The target is a Kribbella protein of the 2'-5' RNA ligase superfamily. Its site combines arginine-bearing loops with aromatic and aliphatic side chains from neighbouring strands, loops and helices.

Target sequence: MTDEVRDHWYWRPGWRVGRSFYTWHLTFAESASVVGLANSYADVLARMPEVTPVPKQWLHLTMQGVGFTDRVPDADLDEIVLAAESRLARRSPFQVTVGPAVVDPETVQLPVTPVAPLQDLRNRIRAAIGDVWGLDAIPELPQLNPHISLGYWNTPAPAAPLRALLAQAPSATATTTISAISLITLHRDHQLYEWTTRKTLPLT

The binder is a nanobody, numbered here sequentially along its chain.

Starting sequence: EVQLVESGGGLVQPGRSLTLSCAASGFRIFEEEMGWYRQAPGKQRELVAAIHGNRIDLADSVKGRFTISRDNAKNSIYLQMNSLRPEDTALYYCAAVAVMIFLAYWGQGTQVTVSS

Predicted complex (target, then binder):
Amino acid sequence: MTDEVRDHWYWRPGWRVGRSFYTWHLTFAESASVVGLANSYADVLARMPEVTPVPKQWLHLTMQGVGFTDRVPDADLDEIVLAAESRLARRSPFQVTVGPAVVDPETVQLPVTPVAPLQDLRNRIRAAIGDVWGLDAIPELPQLNPHISLGYWNTPAPAAPLRALLAQAPSATATTTISAISLITLHRDHQLYEWTTRKTLPLT
Amino acid sequence: EVQLVESGGGLVQPGRSLTLSCAASGFRIFEEEMGWYRQAPGKQRELVAAIHGNRIDLADSVKGRFTISRDNAKNSIYLQMNSLRPEDTALYYCAAVAVMIFLAYWGQGTQVTVSS
């Protein structure tokens, strides 16, 4: 197999320094089990100059983008939040399993399962956006591939040596409960996804 | 299937004009950010112009010379390039950004060469 990783930060149309993006994320800074699992890879990732690691406060699972902040009127965003509150009513928390880490062409990532409740959550957020902008405004997308990135590749490199290094870490999983979803304002000015939280909606 | 097809490139003398077009299929262009990028030999791909709704972004190096426009009926965007200079020589790519699903689409590129 042609087996290279690629620079995550190089070919990203639409982005530029100073531009911010509204997106719905699951966040994990307060998940001791996910943070603990991520920390178990720290020594191996430190041996990979090819990877830019994700600090614990920025661990995330991307659910649904909304748009660049210079494109999205505040009134529309506020309506999307209200619609999301309604569409998440009586959506109870659920448990997921995270890991073990794998090499993806752009990231070192922790797969997250099961997919179905995460897909349901994303479908509710997409429906909320549709309530405000119409469903035709939301591009079609294949099945959700849920994951938490531990790091992003910052250069092209052969993947096989990177997999061999990753295999030196324990092959472990963690469980955590998904109990909220957050609308965040994201930027990537420092080759790192950093954000402020606009609104957090609990699952109840 | 989303496709972007560029056309209009060629060899031109300095000071002359070219119009590049990008025809899109598989989505409606007015709902997404679209733009033109260029890559000269040995350099990284750079933004030239982007359009979304009524907002236009132009690289500083092309302000006053290049104009981007959209024709929703033809599902196409255009780059009007006036007062061309040798440093505008590059492979020009059309791109569309479906930010709501974190995807970008690229055309195959069209070559613009500005020389005597």

All structures and outcomes below are computed predictions, untested by experiment. Each variant mutates the reference, meaning the best binder so far, which at first is the starting design.

Given E31D, R55K, V99I and F102I, the model expects diminished binding. In the reference, Val99 and Phe102 of the binder's CDR3 both rest against target Phe21, while Arg55 of CDR2 hydrogen-bonds to the backbone of target Asp70. Although the mutations are fairly conservative, the variant cannot be placed reliably.

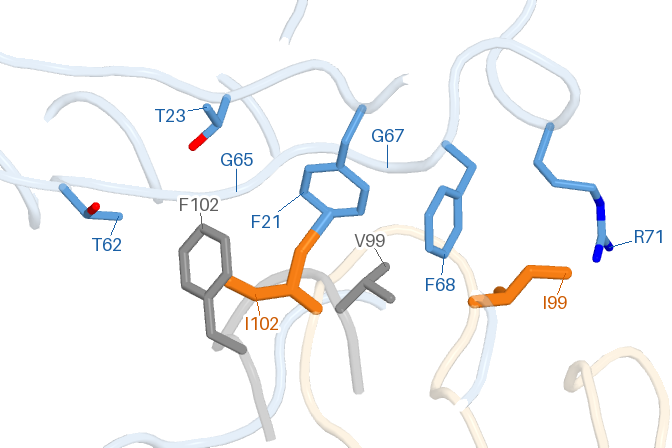
F102I and V99I near target Phe21, Thr62 and Phe68, with old side chains gray, new ones orange and target residues blue. These views use one predicted model apiece and draw its polar contacts as dashes; the text follows the consensus of the predictions, so the two can differ.

Should I101Q and F102W be adopted, the target is predicted to be held far more weakly. Binder Ile101 normally lies against target Pro139 and Leu141. A polar amide there and a larger ring next door may fit poorly, but no dependable pose confirms this.

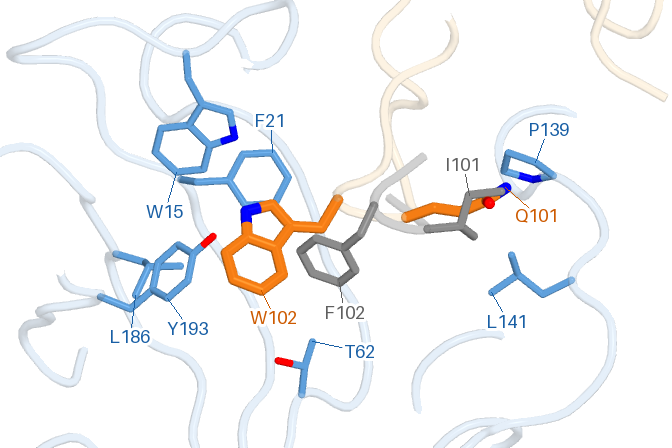
F102W and I101Q with target Trp15, Phe21, Pro139 and Leu141.

In the E31W, R55K, V99Y variant, predicted recognition is poorer than in the reference. The binder's compact Val99 meets target Phe21 and Phe68, where tyrosine may be too large, though the new geometry is uncertain.

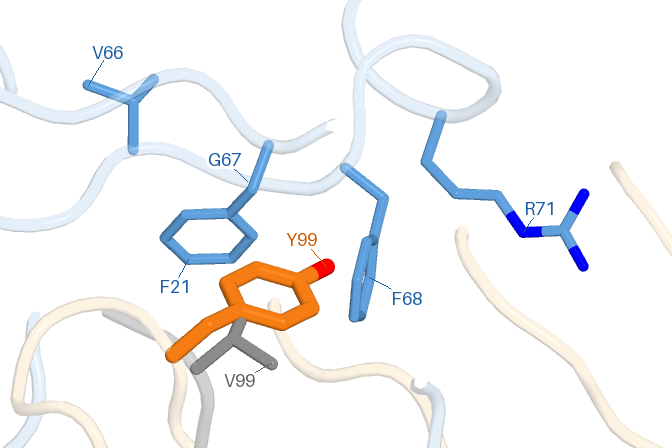
V99Y with target Phe21, Val66 and Phe68.

Swap in E32D, D57P, I101T and F102V, and the modelled binder ends up far weaker, with no settled pose. Proline cannot keep the salt bridge from binder Asp57 to target Arg16, and both CDR3 mutations reduce hydrophobic surface.

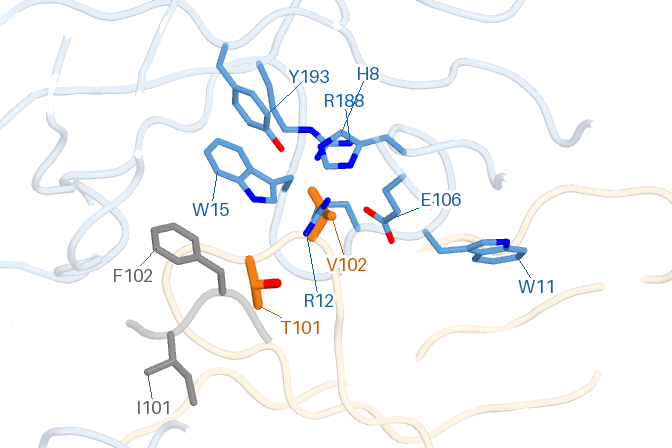
F102V and I101T laid onto the reference pose, with target Trp11, Arg12 and Trp15.

The sequence containing E31Y, V99W and F102G is predicted to bind far more loosely. Glycine removes the ring that covers target Phe21, Thr23 and Thr62, and tryptophan adds bulk nearby. The resulting contacts are unresolved.

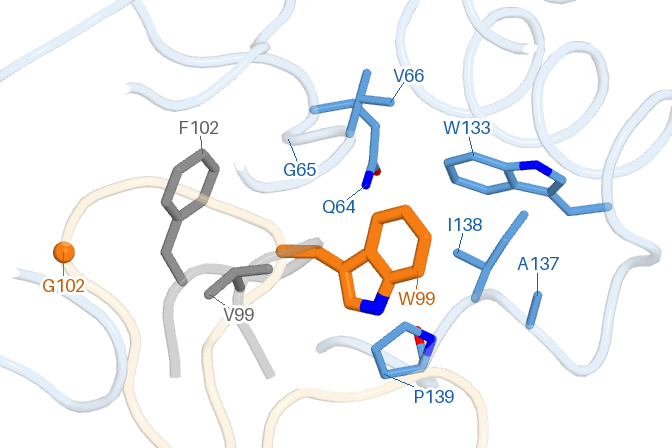
V99W and F102G with target Val66, Trp133 and Pro139.

Given V99E, M100D and I101P, the model expects diminished binding and finds no convincing pose. Binder Met100 sits among target Val66, Ile129, Trp133 and Ile138, its backbone hydrogen-bonded to target Gln64 and Gly65. Burying a carboxylate in such nonpolar surroundings is probably costly.

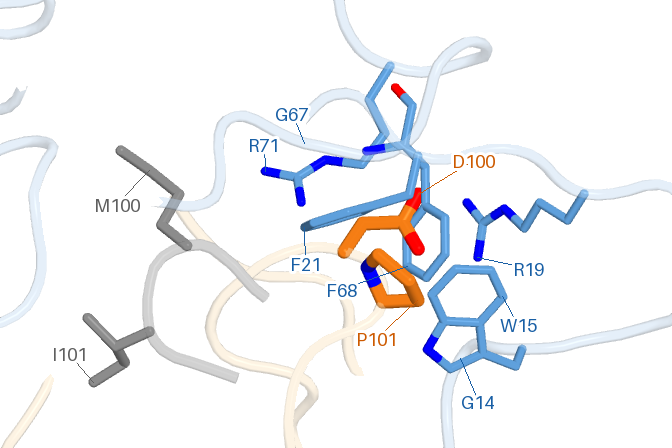
M100D and I101P laid onto the reference pose, with target Arg19, Phe21 and Phe68.

Should A95L, V99Y, M100F and F102Y be adopted, the expected hold on the target is weaker. Every mutation enlarges a CDR3 side chain, so crowding is plausible, although the variant's placement is too doubtful to show it.

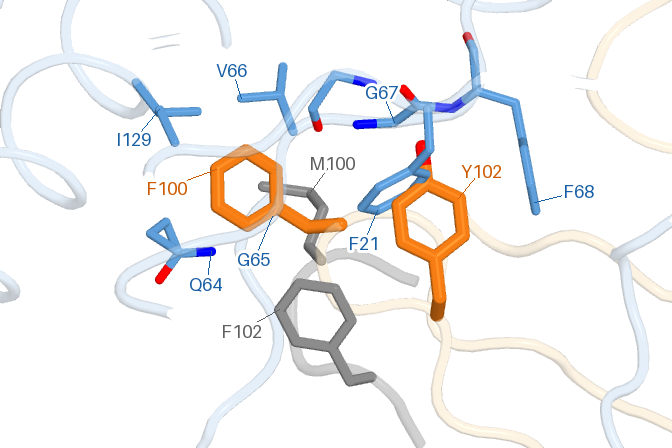
M100F and F102Y laid onto the reference pose, with target Phe21, Val66 and Ile129.

In the E31Y, M100F variant, computed recognition is far poorer. Binder Glu31 only grazes the target, whereas Met100 is closely surrounded. A rigid ring may not fit where flexible methionine does, but no trustworthy structure separates the two effects.

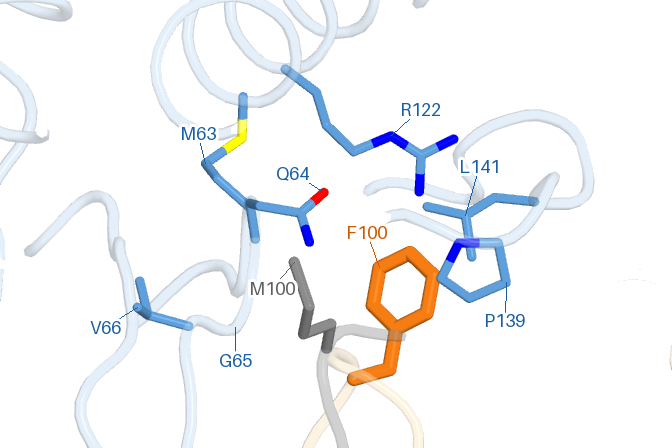
M100F with target Gln64, Val66 and Pro139.

Swap in V97F and V99P, and the nanobody is predicted to bind much like the reference. Binder Val97 touches only target Pro13, while phenylalanine also reaches target Arg12, Trp15 and Phe68. Proline keeps valine's contact with target Phe21 but gives up Phe68. Gains and losses may cancel, and the reference stays.

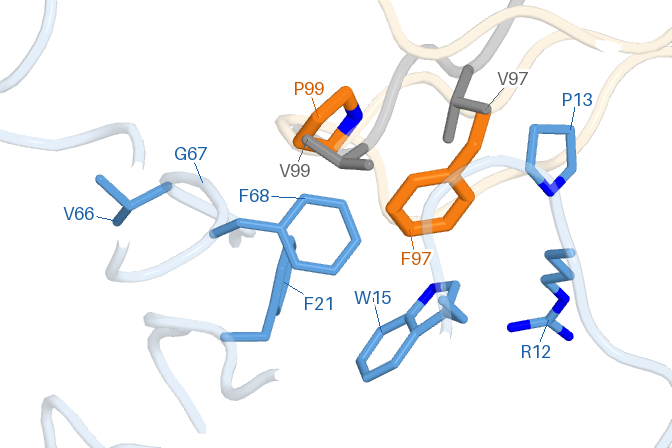
V99P and V97F with target Pro13, Trp15, Phe21 and Phe68.

The sequence containing H52Q and F102M is expected to bind more loosely. It replaces both the histidine that hydrogen-bonds to target Arg71 and the ring beside target Phe21. With the pose undetermined, either could be responsible.

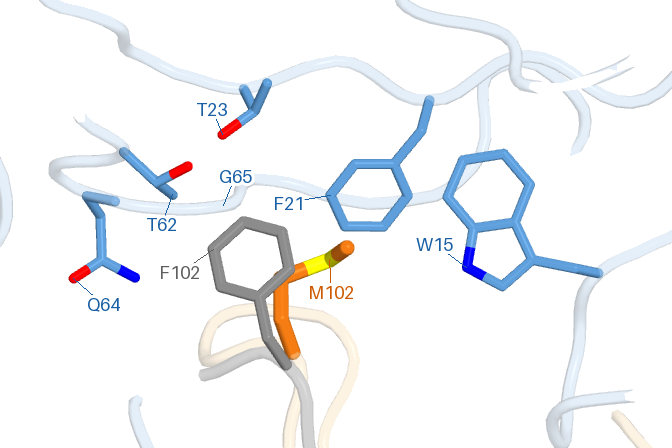
F102M with target Phe21, Thr23 and Thr62.

Given E32L and R55E, the model expects diminished binding. Binder Arg55 lies near the like charge of target Arg71, so reversal looks attractive. Yet glutamate cannot donate the hydrogen bond to the backbone of target Asp70 and may repel its carboxylate. No clear pose tests this reading.

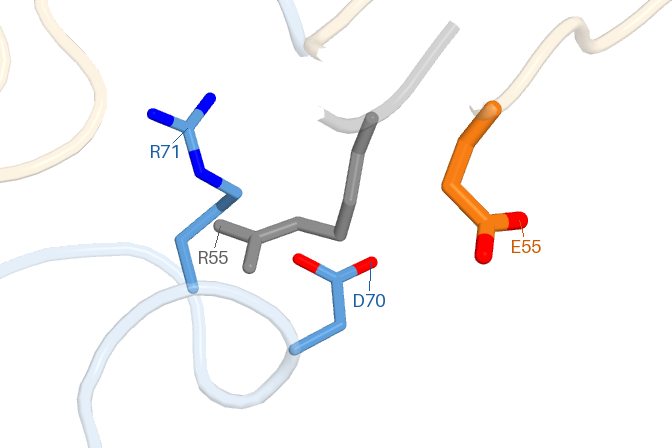
R55E with target Asp70 and Arg71.

Should R55E and I101M be adopted, the target is predicted to be held far more weakly. The same reversal now accompanies an unbranched replacement for the isoleucine beside target Pro139 and Leu141. The complex is too uncertain to explain the size of the loss.

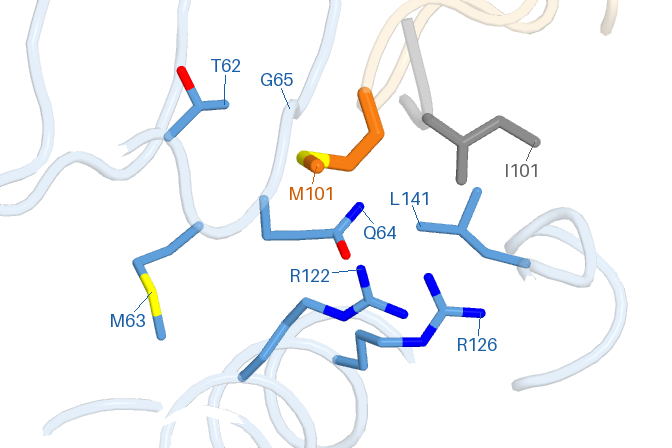
I101M laid onto the reference pose, with target Gln64, Arg126 and Leu141.

In the R55K, M100L, I101S, F102D variant, predicted recognition is improved, and the pose shifts. Lysine keeps the hydrogen bond to the backbone of target Asp70, and leucine settles against target Ile129, Trp133 and Ala137. Serine only brushes target Pro139 and Leu141, while aspartate leaves phenylalanine's patch for target Leu141. Binder Leu47 also gains contact with target Arg16. With so much CDR3 packing surrendered, the contacts do not readily explain the gain. All four mutations pass into the new reference.

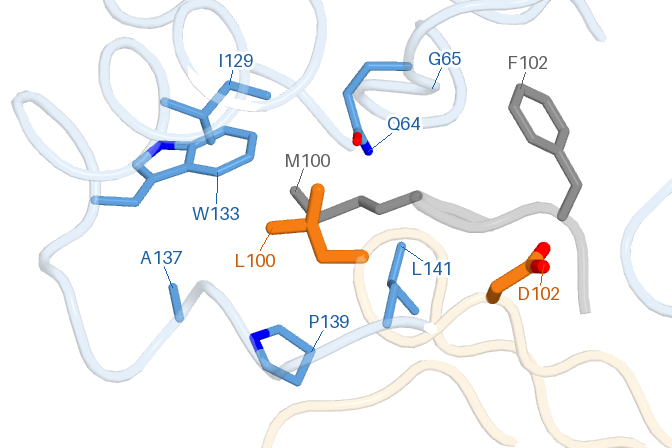
M100L and F102D with target Ile129, Trp133, Ala137 and Leu141.

Swap in E33D and H52Q, and the modelled binder ends up weaker. Aspartate preserves the salt bridges to target Arg19 and Arg71, but glutamine leaves Arg71 for target Gly14 and Arg16. The pose moves, and binder Asp57 loses its bridge to target Arg71. Poorer engagement of that arginine may outweigh the new hydrogen bonds.

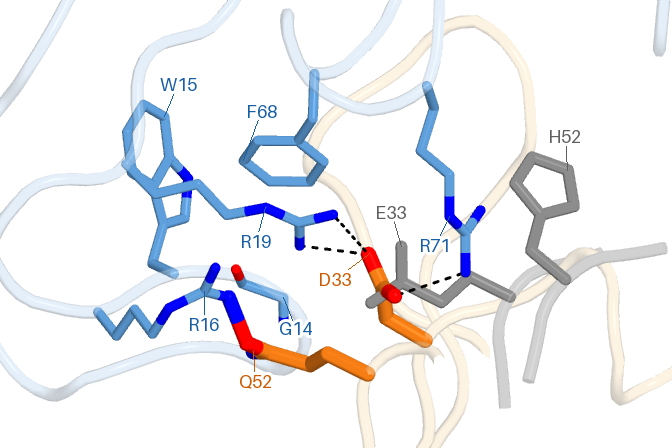
E33D and H52Q with target Gly14, Arg16, Arg19 and Arg71.

The sequence containing E33D, K55Q, D57W and A104I is predicted to bind far more loosely, in no well-defined orientation. Of the binder's two carboxylates paired with target Arg71, one is shortened and the other removed, which plausibly disrupts the charge network.

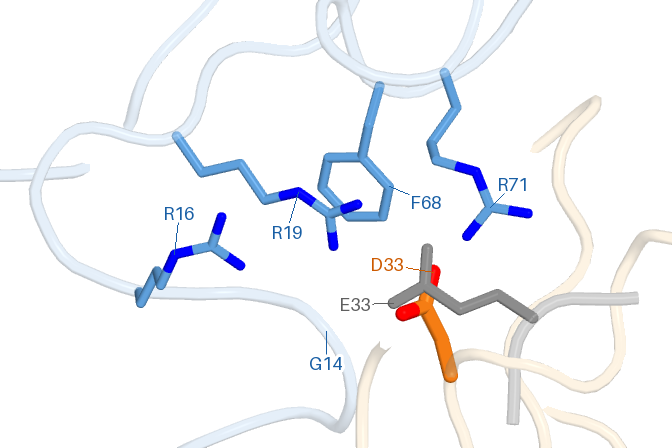
E33D with target Arg16, Arg19 and Arg71.

Given E31Y, V97F and A104D, the model expects greatly improved binding. Tyrosine lies against target Asp136 and Ala137, where glutamate has no steady contact. Phenylalanine extends from target Pro13 to Arg12, Trp15, Phe21 and Phe68, joining an aromatic cluster. Aspartate retains alanine's contact with target Pro13 and adds a hydrogen bond to target Tyr10 and a salt bridge to target Arg12. Each suits its surroundings, though their shares cannot be separated. This variant becomes the reference.

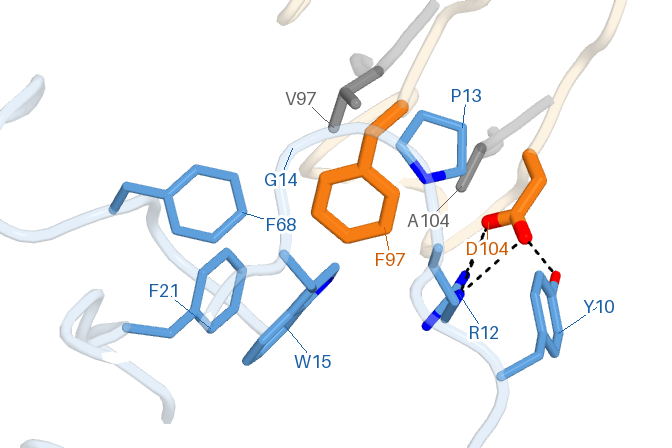
V97F and A104D with target Tyr10, Arg12, Trp15, Phe21 and Phe68.

Should E32Q, V99P and S101A be adopted, the expected hold is weaker. Proline keeps valine's contact with target Phe21 and adds Gly67, while the other two positions remain peripheral. Binder Arg28 gains a salt bridge to target Asp136, but binder Leu47 parts from target Arg16. The contacts give no clear cause, though proline may constrain the loop unfavorably.

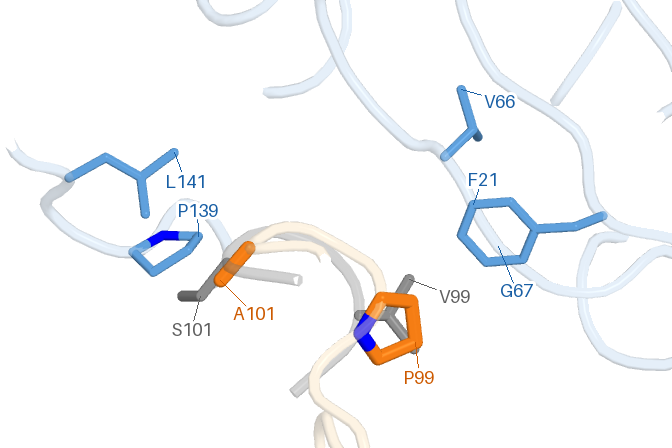
V99P and S101A with target Phe21, Gly67, Pro139 and Leu141.

In the A98L, S101A variant, predicted recognition is improved over the reference. Binder position 98 has no lasting target contact before or after, and alanine, like serine, merely skims target Pro139 and Leu141. Binder Leu100 even loses a backbone hydrogen bond to target Arg126. The contacts do not account for the gain, which might arise from the loop's own conformation. Both mutations are kept.

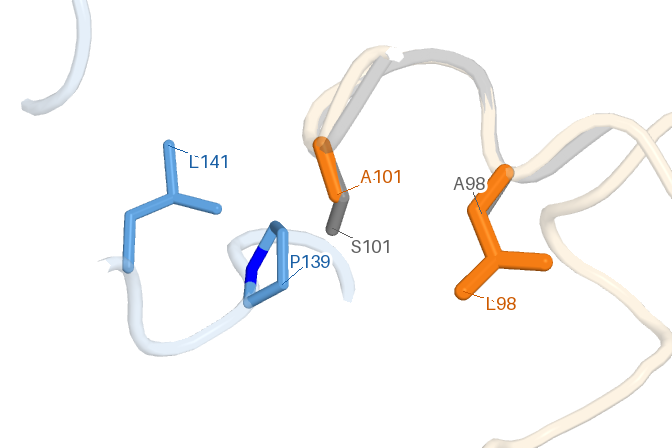
S101A and A98L with target Pro139 and Leu141.

This last variant is the best overall, with predicted binding far stronger than at the start. It carries E31Y, R55K, V97F, A98L, M100L, I101A, F102D and A104D.

Final sequence: EVQLVESGGGLVQPGRSLTLSCAASGFRIFYEEMGWYRQAPGKQRELVAAIHGNKIDLADSVKGRFTISRDNAKNSIYLQMNSLRPEDTALYYCAAFLVLADLDYWGQGTQVTVSS

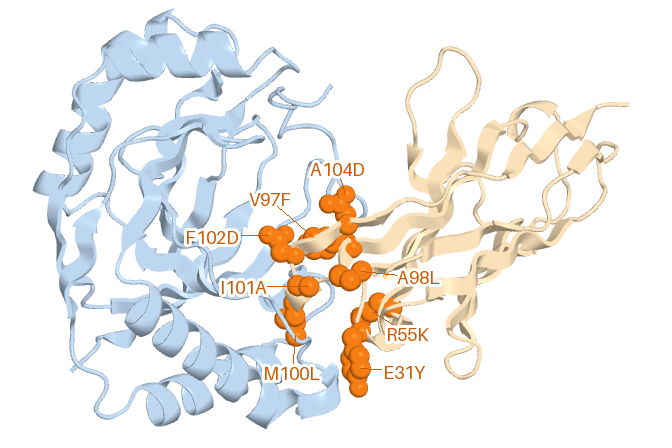
The final complex, with the target pale blue, the binder pale orange and side chains that differ from the start as orange spheres.

The predictions favor a binder with a hydrophobic centre bordered by carboxylates. At the centre, an aromatic ring at binder position 97 meets target Trp15, Phe21 and Phe68, a compact valine at 99 touches target Phe21, and leucine at 100 lies among target Val66, Ile129 and Ile138. Binder Tyr37 and Trp106 cover target Pro13, and binder Tyr31 rests on the helix at target Asp136. Around these, binder Glu33 and Asp57 pair with the target's Arg16, Arg19 and Arg71, and binder Asp102 and Asp104 pair with target Arg12. Binder His52 and Lys55 flank target Arg71, while alanine suffices at binder position 101 alongside Leu98.

The predictions disfavor large aromatics or acids at binder positions 99 and 100, glutamine at 52, glutamate at 55, a shorter acid at 33 and loss of the acid at 57. Each of these appears only alongside other mutations, so the warnings apply most firmly to the combinations tested.